Recognition of a DUF4440 domain protein by a nanobody

The site on this DUF4440 domain-containing protein from Methylophilaceae offered few charged groups to pair with. It consisted largely of aromatic and aliphatic side chains on helices and strands, bordered by loops rich in glycine and alanine. A binder therefore had to recognize it by shape and by hydrogen bonds to exposed backbone.

Target sequence: MTNSDFNAVATQLNQAWDAAFNVKDHAQVVSFYDDEATVLPAGAGQVNGKDALLTFWQGAIASGIVDHKLELIHAEADGNLAFQRGHWSAAVVNAEGQRQSFSGNVHLLYRKQADGNWKLLSHIWN

Starting nanobody: QVQLQESGGGLVQAGGSLRLSCAASGGSISNYPMGWFRQAPGKEREFVAASDWNGDRTYYADSVRGRFTISRDNAKNTVYLEMNSLKPEDTAVYYCAAGALFLGDPLPLENYHFWGQGTQVTVSS

Computed backbone of the complex, before any changes:
């Protein structure tokens, strides 16, 4: 796969992830992750493996995070590994109904599965 | 949405101890990073302590490290602040807060979106 081909793949993966999160389907969000995946959240300890990821993403949705968006900056693939550098944004609506927006940088590492699909192996943001 | 209520404040002599409680309802504390902040009269609200969503990591302001301990009791849906070796400068209204999981460092005030009403701690010399 050429580097320009993976930019299109990463864009589609971003859209699928955002759609799953924004309809509050934490199980579908976790389905995008490799069985050995690690999430490295800003300001928190790492989250290892799918059981912990289910709890983690359910918590993120339950805390009121909405309007999540991943914006691709650059992506490349080499063999069975690929990465993206990107920008994330999201909002939280507080108990008074007030909206606050947040954003930062994200790095995603993917591993190609036996069926040819790409899954998240590592996910870090600040 | 989670609602938070602090209790356990009061008057204590310097060198004494208090345990503050933060009872949560309308949501599970296991879904949130939780923090304690304080505000003395005429001062801005300042960070005291925080716990990530599962309790694996804790953070403390330098002024309270070694004296204060944050902990969780998920069965009671309650967060605690154990305050030992209290000083007059610890006098403040103490607030419990809950943040969101990926909005940055849980230490800054802007990362916490749900707040309790506060409990007064007064440390006499």
């Amino acid at each position: 796969m050429t580097n320009s081909d993976f930019n299109a793949v990463a864009t589609q993966l971003n859209q699928a992830w955002d759609a799953a999160f924004n309809v509050k389907d934490h199980a579908q969000v976790v389905s995008f992750y490799d069985d050995e995946a690690t999430v490295l959240p800003a300001g928190a300890g790492q989250v290892n493996g799918k059981d912990a990821l289910l709890t983690f993403w359910q918590g993120a949705i339950a805390s009121g995070i909405v309007d999540h968006k991943l914006e691709l900056i650059h992506a490349e693939a080499d063999g069975n590994l690929a990465f993206q550098r990107g920008h994330w944004s999201a909002a939280v609506v507080n108990a008074e109904g007030q909206r606050q927006s947040f954003s930062g940088n994200v790095h995603l590492l993917y591993r190609k599965q036996a069926d040819g699909n790409w899954k998240l192996l590592s996910h870090i943001w600040n | 949405q989670v609602q938070l209520q602090e209790s356990g404040g009061g008057l204590v002599q310097a060198g004494g101890s208090l345990r503050l409680s933060c009872a949560a309802s309308g949501g599970s504390i296991s879904n949130y990073p939780m923090g304690w902040f304080r505000q003395a009269p005429g001062k801005e609200r300042e960070f005291v302590a925080a716990s990530d969503w599962n309790g694996d990591r804790t953070y403390y302001a330098d002024s309270v490290r070694g004296r204060f301990t944050i902990s969780r009791d998920n069965a009671k849906n309650t967060v605690y602040l154990e305050m030992n070796s209290l000083k007059p400068e610890d006098t403040a209204v103490y607030y419990c807060a809950a943040g969101a999981l990926f909005l940055g460092d849980p230490l800054p005030l802007e990362n916490y979106h749900f707040w309790g009403q506060g409990t007064q701690v007064t440390v006499s010399s």

Residues were numbered sequentially along each chain, without an antibody numbering scheme. All structures and binding effects described here were computed, and none was measured in a laboratory. Each mutant was made from the baseline, the best design up to that point, and compared with it.

1. In p.Trp53Tyr + p.His113Ala, the CDR2 tryptophan had rested on target Val47, Thr55 and Phe56, and the CDR3 histidine on target Val92 and Phe102. The mutant was predicted to bind more tightly and became the baseline. Tyr53 lay against target Ala44 and Phe56, Ala113 only grazed the Val92 region, and binder Asp52 lost its hydrogen bond to the target Gly45 backbone. Smaller side chains may have let the loops settle better, though neither mutation was tested alone.

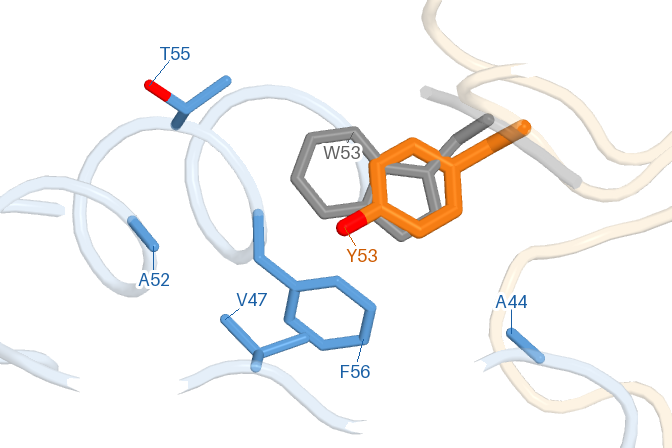
The p.Trp53Tyr site with target Ala44, Val47, Thr55 and Phe56, showing the old side chain in gray, the new one in orange and target residues in blue. The close-ups each come from a single predicted structure, whose polar contacts are dashed; the text follows the consensus of the predictions, so the two can differ.

2. The mutations p.Asp52Ser + p.Arg57Ile removed charges from CDR2, where both residues had touched target Ala44 and the arginine also Gly45. This mutant came out ahead in the prediction, and both changes were carried forward. Ser52 and Ile57 each packed against Ala44, while binder Ala100 shifted from target Ile65 to target Phe102. Neutral side chains plausibly cost less to desolvate beside this uncharged loop.

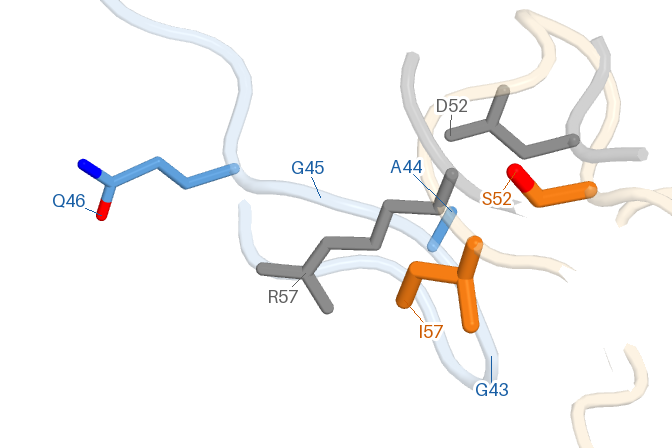
The p.Asp52Ser and p.Arg57Ile sites beside target Gly43, Ala44, Gly45 and Gln46.

3. With p.Tyr53Val + p.Ala113Tyr, a ring left target Ala44 and Phe56, and another replaced an alanine that had skimmed target Val92, Asn94, Ala95 and Gln100. Predicted binding was much weaker, so the baseline stood. No reliable arrangement of the complex emerged; lost packing at 53 or crowding at 113 could have been responsible.

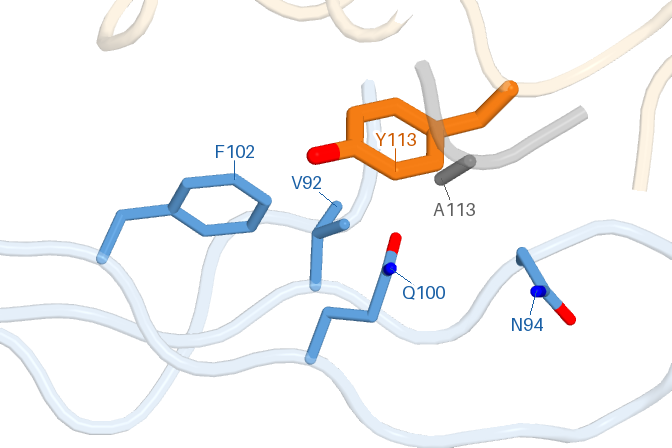
The p.Ala113Tyr site with target Val92, Asn94, Gln100 and Phe102.

4. Before p.Tyr59Lys + p.Phe114Leu, the CDR2 tyrosine had hydrogen-bonded to the target Gly43 backbone, and the CDR3 phenylalanine had covered target Val92, Asn94 and Ala95. The mutant fell far behind in the prediction and was dropped. Its placement was uncertain, perhaps because contacts at both edges of the site were disturbed together.

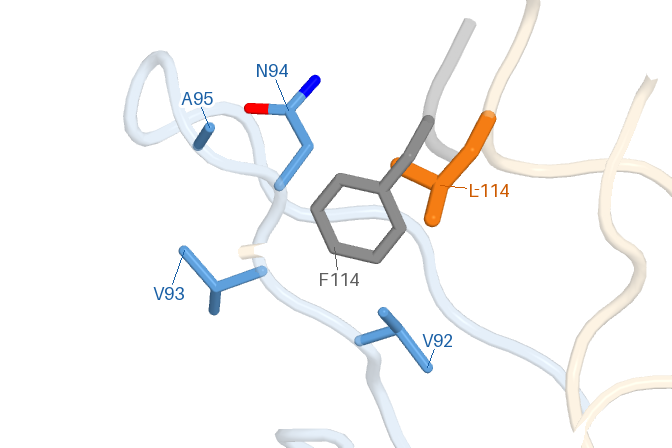
The p.Phe114Leu site with target Val92, Val93, Asn94 and Ala95.

5. The pair p.Leu101Ile + p.Phe102Trp altered the middle of CDR3. The leucine had touched target Phe56 and Ala60. The phenylalanine had occupied a pocket lined by target Phe21, Trp57, Ala60, Ile65, His68, Trp88 and Trp125, bonding to the last through its backbone. The mutant was predicted to bind more weakly and was not kept. Ile101 added target Ile65 and Trp102 reached target Trp17, but the backbone hydrogen bond disappeared and binder Leu103 left Trp88. The larger ring may have pushed the loop out of register.

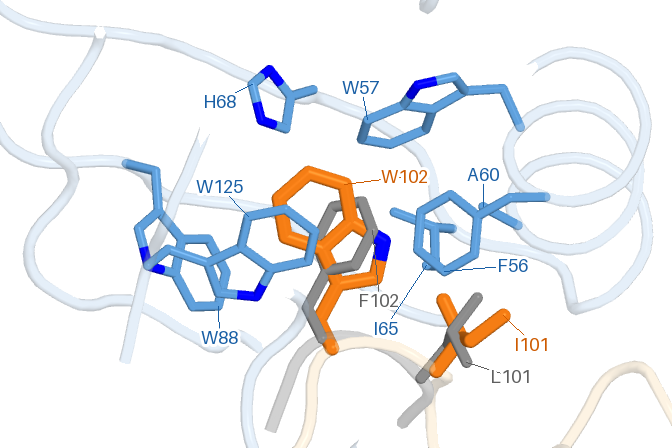
The p.Leu101Ile and p.Phe102Trp sites among target Phe56, Trp57, Ile65, His68, Trp88 and Trp125.

6. In p.Tyr53Trp + p.Leu103Met, the original tryptophan replaced the tyrosine on target Ala44 and Phe56, and methionine replaced a leucine seated on target Trp88 and Phe102. The prediction put this mutant behind the baseline, which stayed. Trp53 exchanged Ala44 for Val47, while Met103 merely brushed target Ala42 and Gly43. Losing leucine's fit against the aromatic rings was a likely cost.

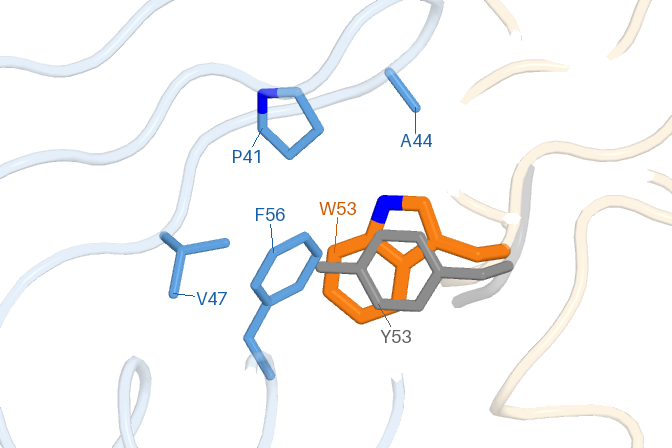
The p.Tyr53Trp site with target Pro41, Ala44, Val47 and Phe56.

7. The combination p.Leu101Arg + p.Leu103Phe + p.Tyr112Phe changed the leucine on target Phe56 and Ala60, the leucine on target Trp88 and Phe102, and a tyrosine at the fringe of target Gln100. Weaker binding was predicted, and the mutant was set aside. Arg101 hydrogen-bonded to the Phe56 backbone and Phe112 stayed marginal, but Phe103, like methionine before it, only grazed target Ala42 and Gly43. Binder Tyr32 also lost its hydrogen bond to target Ser63. The new bond apparently did not repay these losses.

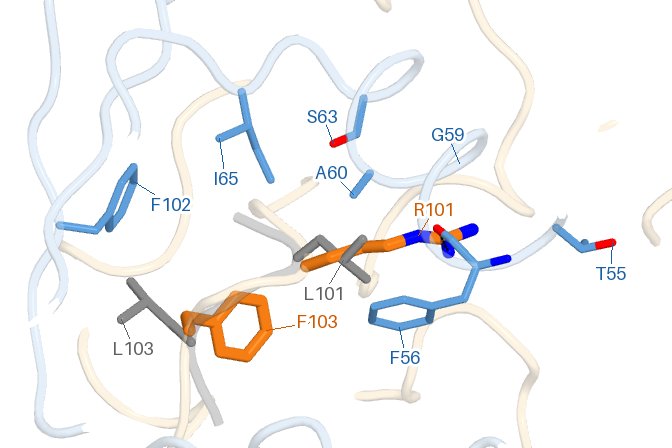
The p.Leu101Arg and p.Leu103Phe sites with target Phe56, Gly59, Ala60, Ile65 and Phe102.

8. Both tyrosines changed in p.Tyr32Phe + p.Tyr59Trp had hydrogen-bonded to target backbone, the one in CDR1 at Ser63 and the one in CDR2 at Gly43. The mutant came out far behind in the prediction and was discarded. It had no dependable binding position. Both replacements were aromatic but lacked a hydroxyl, suggesting that a ring alone was insufficient in at least one place.

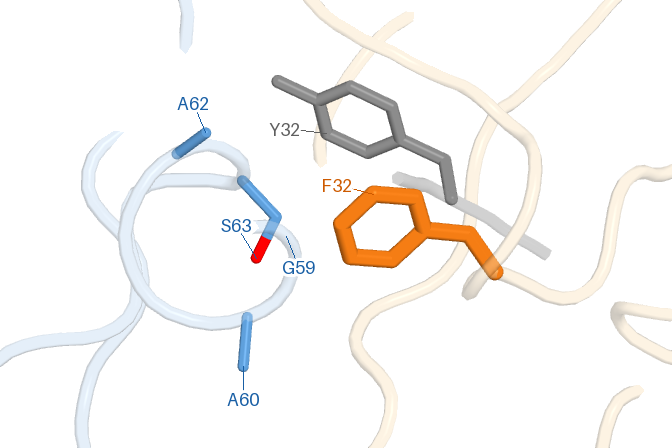
The p.Tyr32Phe site with target Gly59, Ala60, Ala62 and Ser63.

9. Flexible chains replaced rings in p.Tyr32Lys + p.Phe114Met, where the tyrosine had met target Ser63 and the phenylalanine target Val92, Asn94 and Ala95. The baseline was retained, as the mutant was predicted to bind much more weakly. The complex was poorly defined, possibly because mobile side chains could not stand in for flat, rigid surfaces.

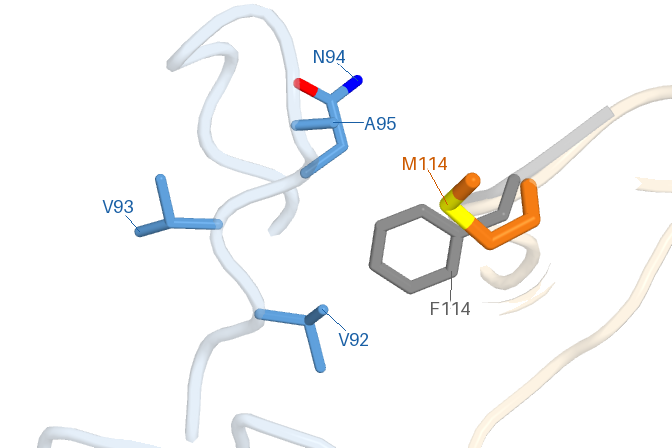
The p.Phe114Met site with target Val92, Val93, Asn94 and Ala95.

10. In p.Asp56Thr + p.Ala100Trp, the CDR2 aspartate had scarcely reached target Gly45, and the CDR3 alanine had touched target Phe102. This mutant finished far behind in the prediction and was not adopted. Thr56 remained peripheral. Trp100 added target Val92, but binder Asn31 lost its packing on target Ser63 and binder Tyr32 its hydrogen bond there. The bulky indole may have levered CDR1 away from the helix.

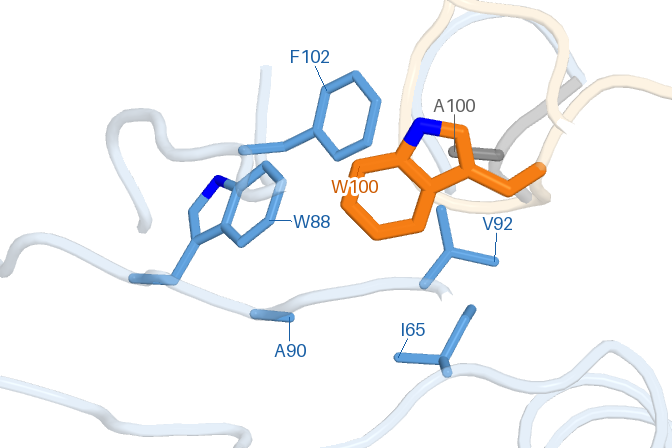
The p.Ala100Trp site with target Ile65, Trp88, Ala90, Val92 and Phe102.

11. The mutations p.Ser52Phe + p.Tyr112Leu replaced a serine against target Ala44 and a tyrosine in faint contact with target Gln100. Much weaker binding was predicted, leaving the baseline in place. No convincing pose was found. Phenylalanine may have been too large beside Ala44, or Tyr112 may have helped to shape CDR3.

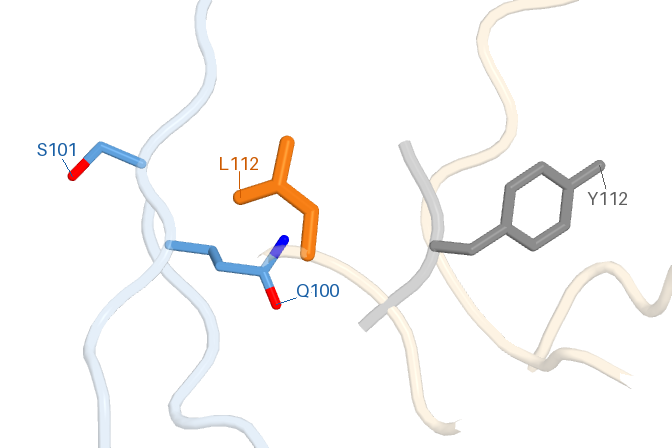
The p.Tyr112Leu site near target Gln100 and Ser101, with the mutant laid onto the baseline's pose.

12. In p.Tyr53Val + p.Ala113His, valine again replaced the ring on target Ala44 and Phe56, and the original histidine replaced the alanine near target Val92. The mutant was predicted to bind far more weakly and was dropped. The nanobody docked differently, with Val53 on target Ser63 and Val92, and His113 just reaching target Gly43. Since the starting design had accommodated His113, the missing ring at 53 was the likelier cause.

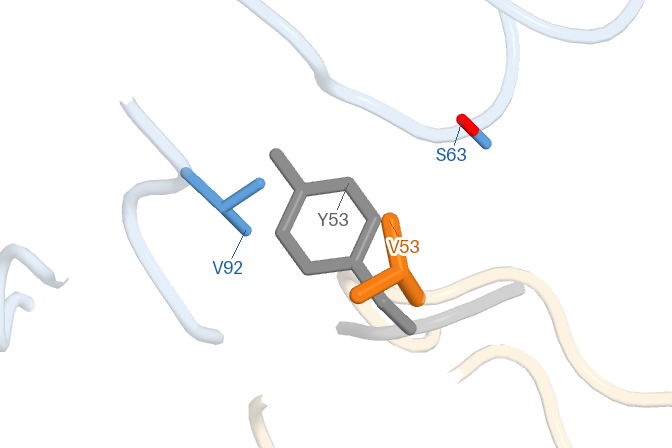
The p.Tyr53Val site with target Ser63 and Val92, with the baseline binder laid onto the mutant's pose.

13. The pair p.Tyr32Phe + p.Leu101Pro removed the hydroxyl beside target Ser63 and the leucine on target Phe56 and Ala60. It came out far behind in the prediction and was not kept. Phe32 still touched Ser63 but without a hydrogen bond, Pro101 packed on target Ile65 instead, and binder Phe114 left target Val92. Besides the lost bond, proline's constrained backbone may have distorted CDR3.

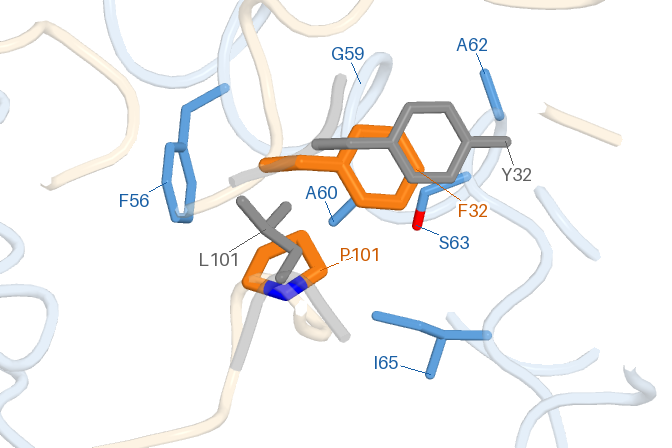
The p.Tyr32Phe and p.Leu101Pro sites with target Phe56, Ala60, Ser63 and Ile65.

14. With p.Tyr53Pro + p.Phe114Val, the binder gave up rings that had lain on target Ala44 and Phe56 and on target Val92, Asn94 and Ala95. Predicted binding weakened greatly, and the baseline stood. The nanobody could not be placed with confidence; the short replacements probably failed to span the same surfaces.

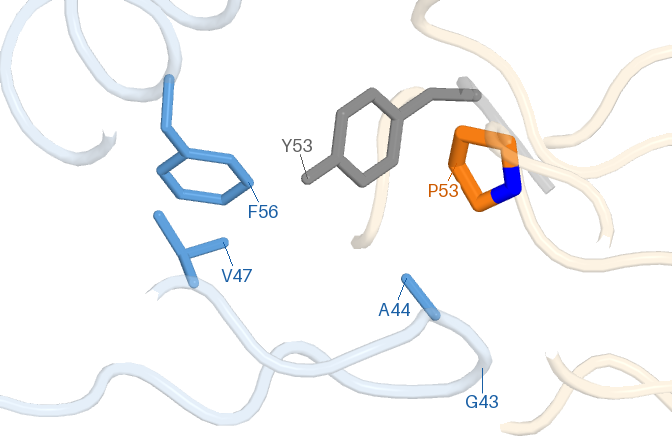
The p.Tyr53Pro site with target Gly43, Ala44, Val47 and Phe56.

15. In p.Asn31Ile + p.Phe114Tyr, the CDR1 asparagine had touched target Gly59 and Ser63, and the phenylalanine the target patch around Val92 and Asn94. The prediction left this mutant far behind, and it was discarded. Without a trustworthy pose, contacts could not show whether the branched isoleucine or the added hydroxyl was responsible.

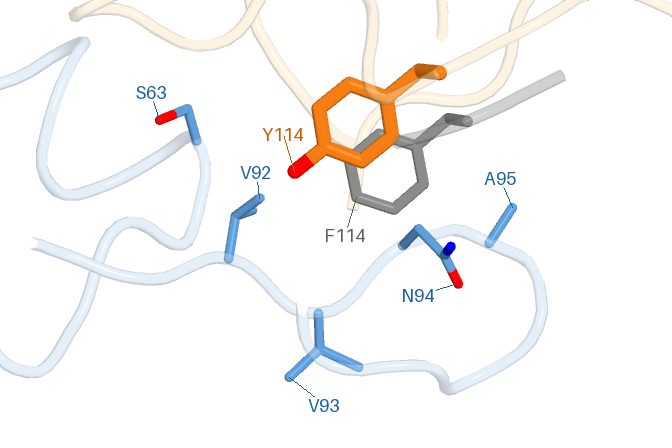
The p.Phe114Tyr site with target Val92, Val93, Asn94 and Ala95.

16. The combination p.Asn31Ser + p.Phe102Met + p.Phe114Asn changed the binder's contacts with target Gly59 and Ser63, with the aromatic pocket and with the Val92 patch. It was predicted to bind much more weakly and went no further. The pose was again unresolved, as with every other replacement of binder Phe114, which cast suspicion on that mutation without isolating it.

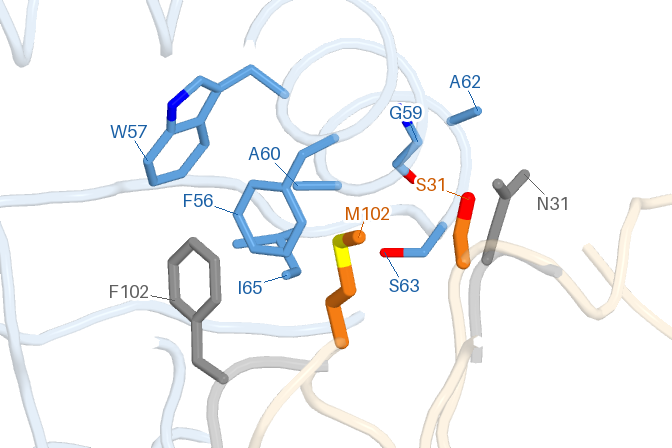
The p.Asn31Ser and p.Phe102Met sites with target Phe56, Trp57, Gly59, Ser63 and Ile65, with the mutant laid onto the baseline's pose.

17. In p.Leu101Gly + p.Phe102Ser, very small residues replaced the leucine on target Phe56 and Ala60 and the phenylalanine in the aromatic pocket. The mutant came out about level in the prediction, so the baseline was retained. Both new residues made only glancing contacts, but binder Leu103 gained target Trp57 and Ile65, and binder Ala100 gained target Val92. The loop seemed to have repacked, with leucine partly taking over the vacated pocket.

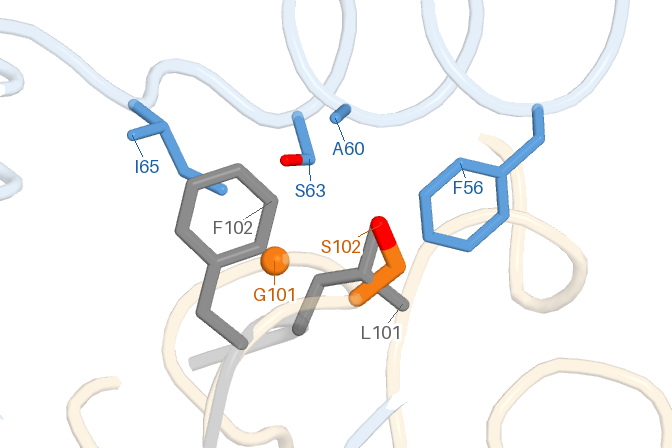
The p.Leu101Gly and p.Phe102Ser sites with target Phe56, Ala60, Ser63 and Ile65, with the baseline binder laid onto the mutant's pose.

18. The mutations p.Pro33Ala + p.Gly99Leu + p.Phe102Ser changed a CDR1 proline and a CDR3 glycine, neither in steady contact with the target, along with the pocket phenylalanine. The mutant was predicted to bind much more tightly and became the baseline. Ser102 touched target Phe56 and kept the backbone hydrogen bond to target Trp125. Binder Ala100 moved onto target Ser63 and Ile65, and binder Leu101 added target Gly59. Ala33 and Leu99 made no lasting target contact but may have reshaped the loops from within. The contacts did not fully explain the gain, and no single mutation could be credited.

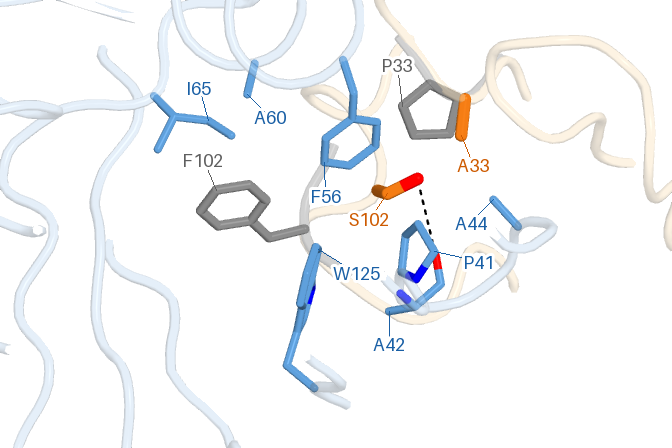
The p.Pro33Ala and p.Phe102Ser sites with target Pro41, Ala44, Phe56, Ala60, Ile65 and Trp125.

Mutant 18, which also carried the mutations of mutants 1 and 2, was the best design overall. It had a confidently modelled interface and was predicted to bind far more tightly than the starting nanobody.

Final nanobody: QVQLQESGGGLVQAGGSLRLSCAASGGSISNYAMGWFRQAPGKEREFVAASSYNGDITYYADSVRGRFTISRDNAKNTVYLEMNSLKPEDTAVYYCAALALSLGDPLPLENYAFWGQGTQVTVSS

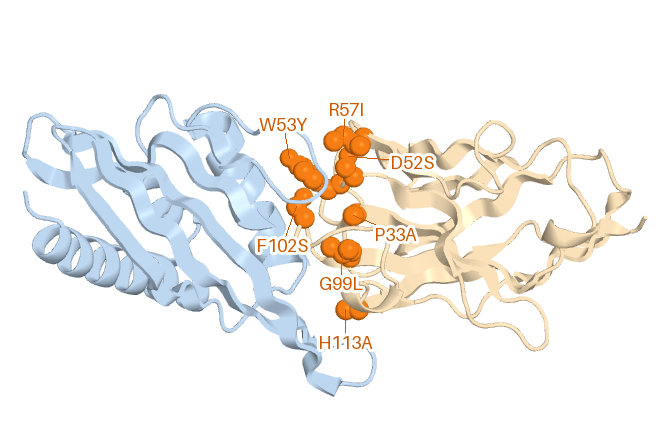
The final complex, with the target in pale blue, the binder in pale orange and side chains that differ from the start as orange spheres.

For this target, the predictions favored a well-seated CDR3 over maximal bulk, although every position was judged in combination with others. At the center, binder Leu101 lay on the target helix at Phe56 and Ala60, and binder Leu103 on target Ile65, Trp88 and Phe102. Between them, serine sufficed at binder position 102, with its backbone bonded to target Trp125 and with Ala33 and Leu99 present elsewhere in the binder.

Around the rim, the predictions favored binder Tyr32 and Asn31 at target Ser63, Tyr53 on target Ala44 and Phe56, Tyr59 bonded to the target Gly43 backbone, and Phe114 on target Val92 and Asn94. Neutral Ser52 and Ile57 suited the target's Ala44 loop, and alanine suited binder positions 100 and 113. They disfavored designs that removed the rim aromatics or the tyrosine hydroxyls, placed large rings at 52, 100 or 113, enlarged 102 to tryptophan, put proline at 101, or replaced Leu103.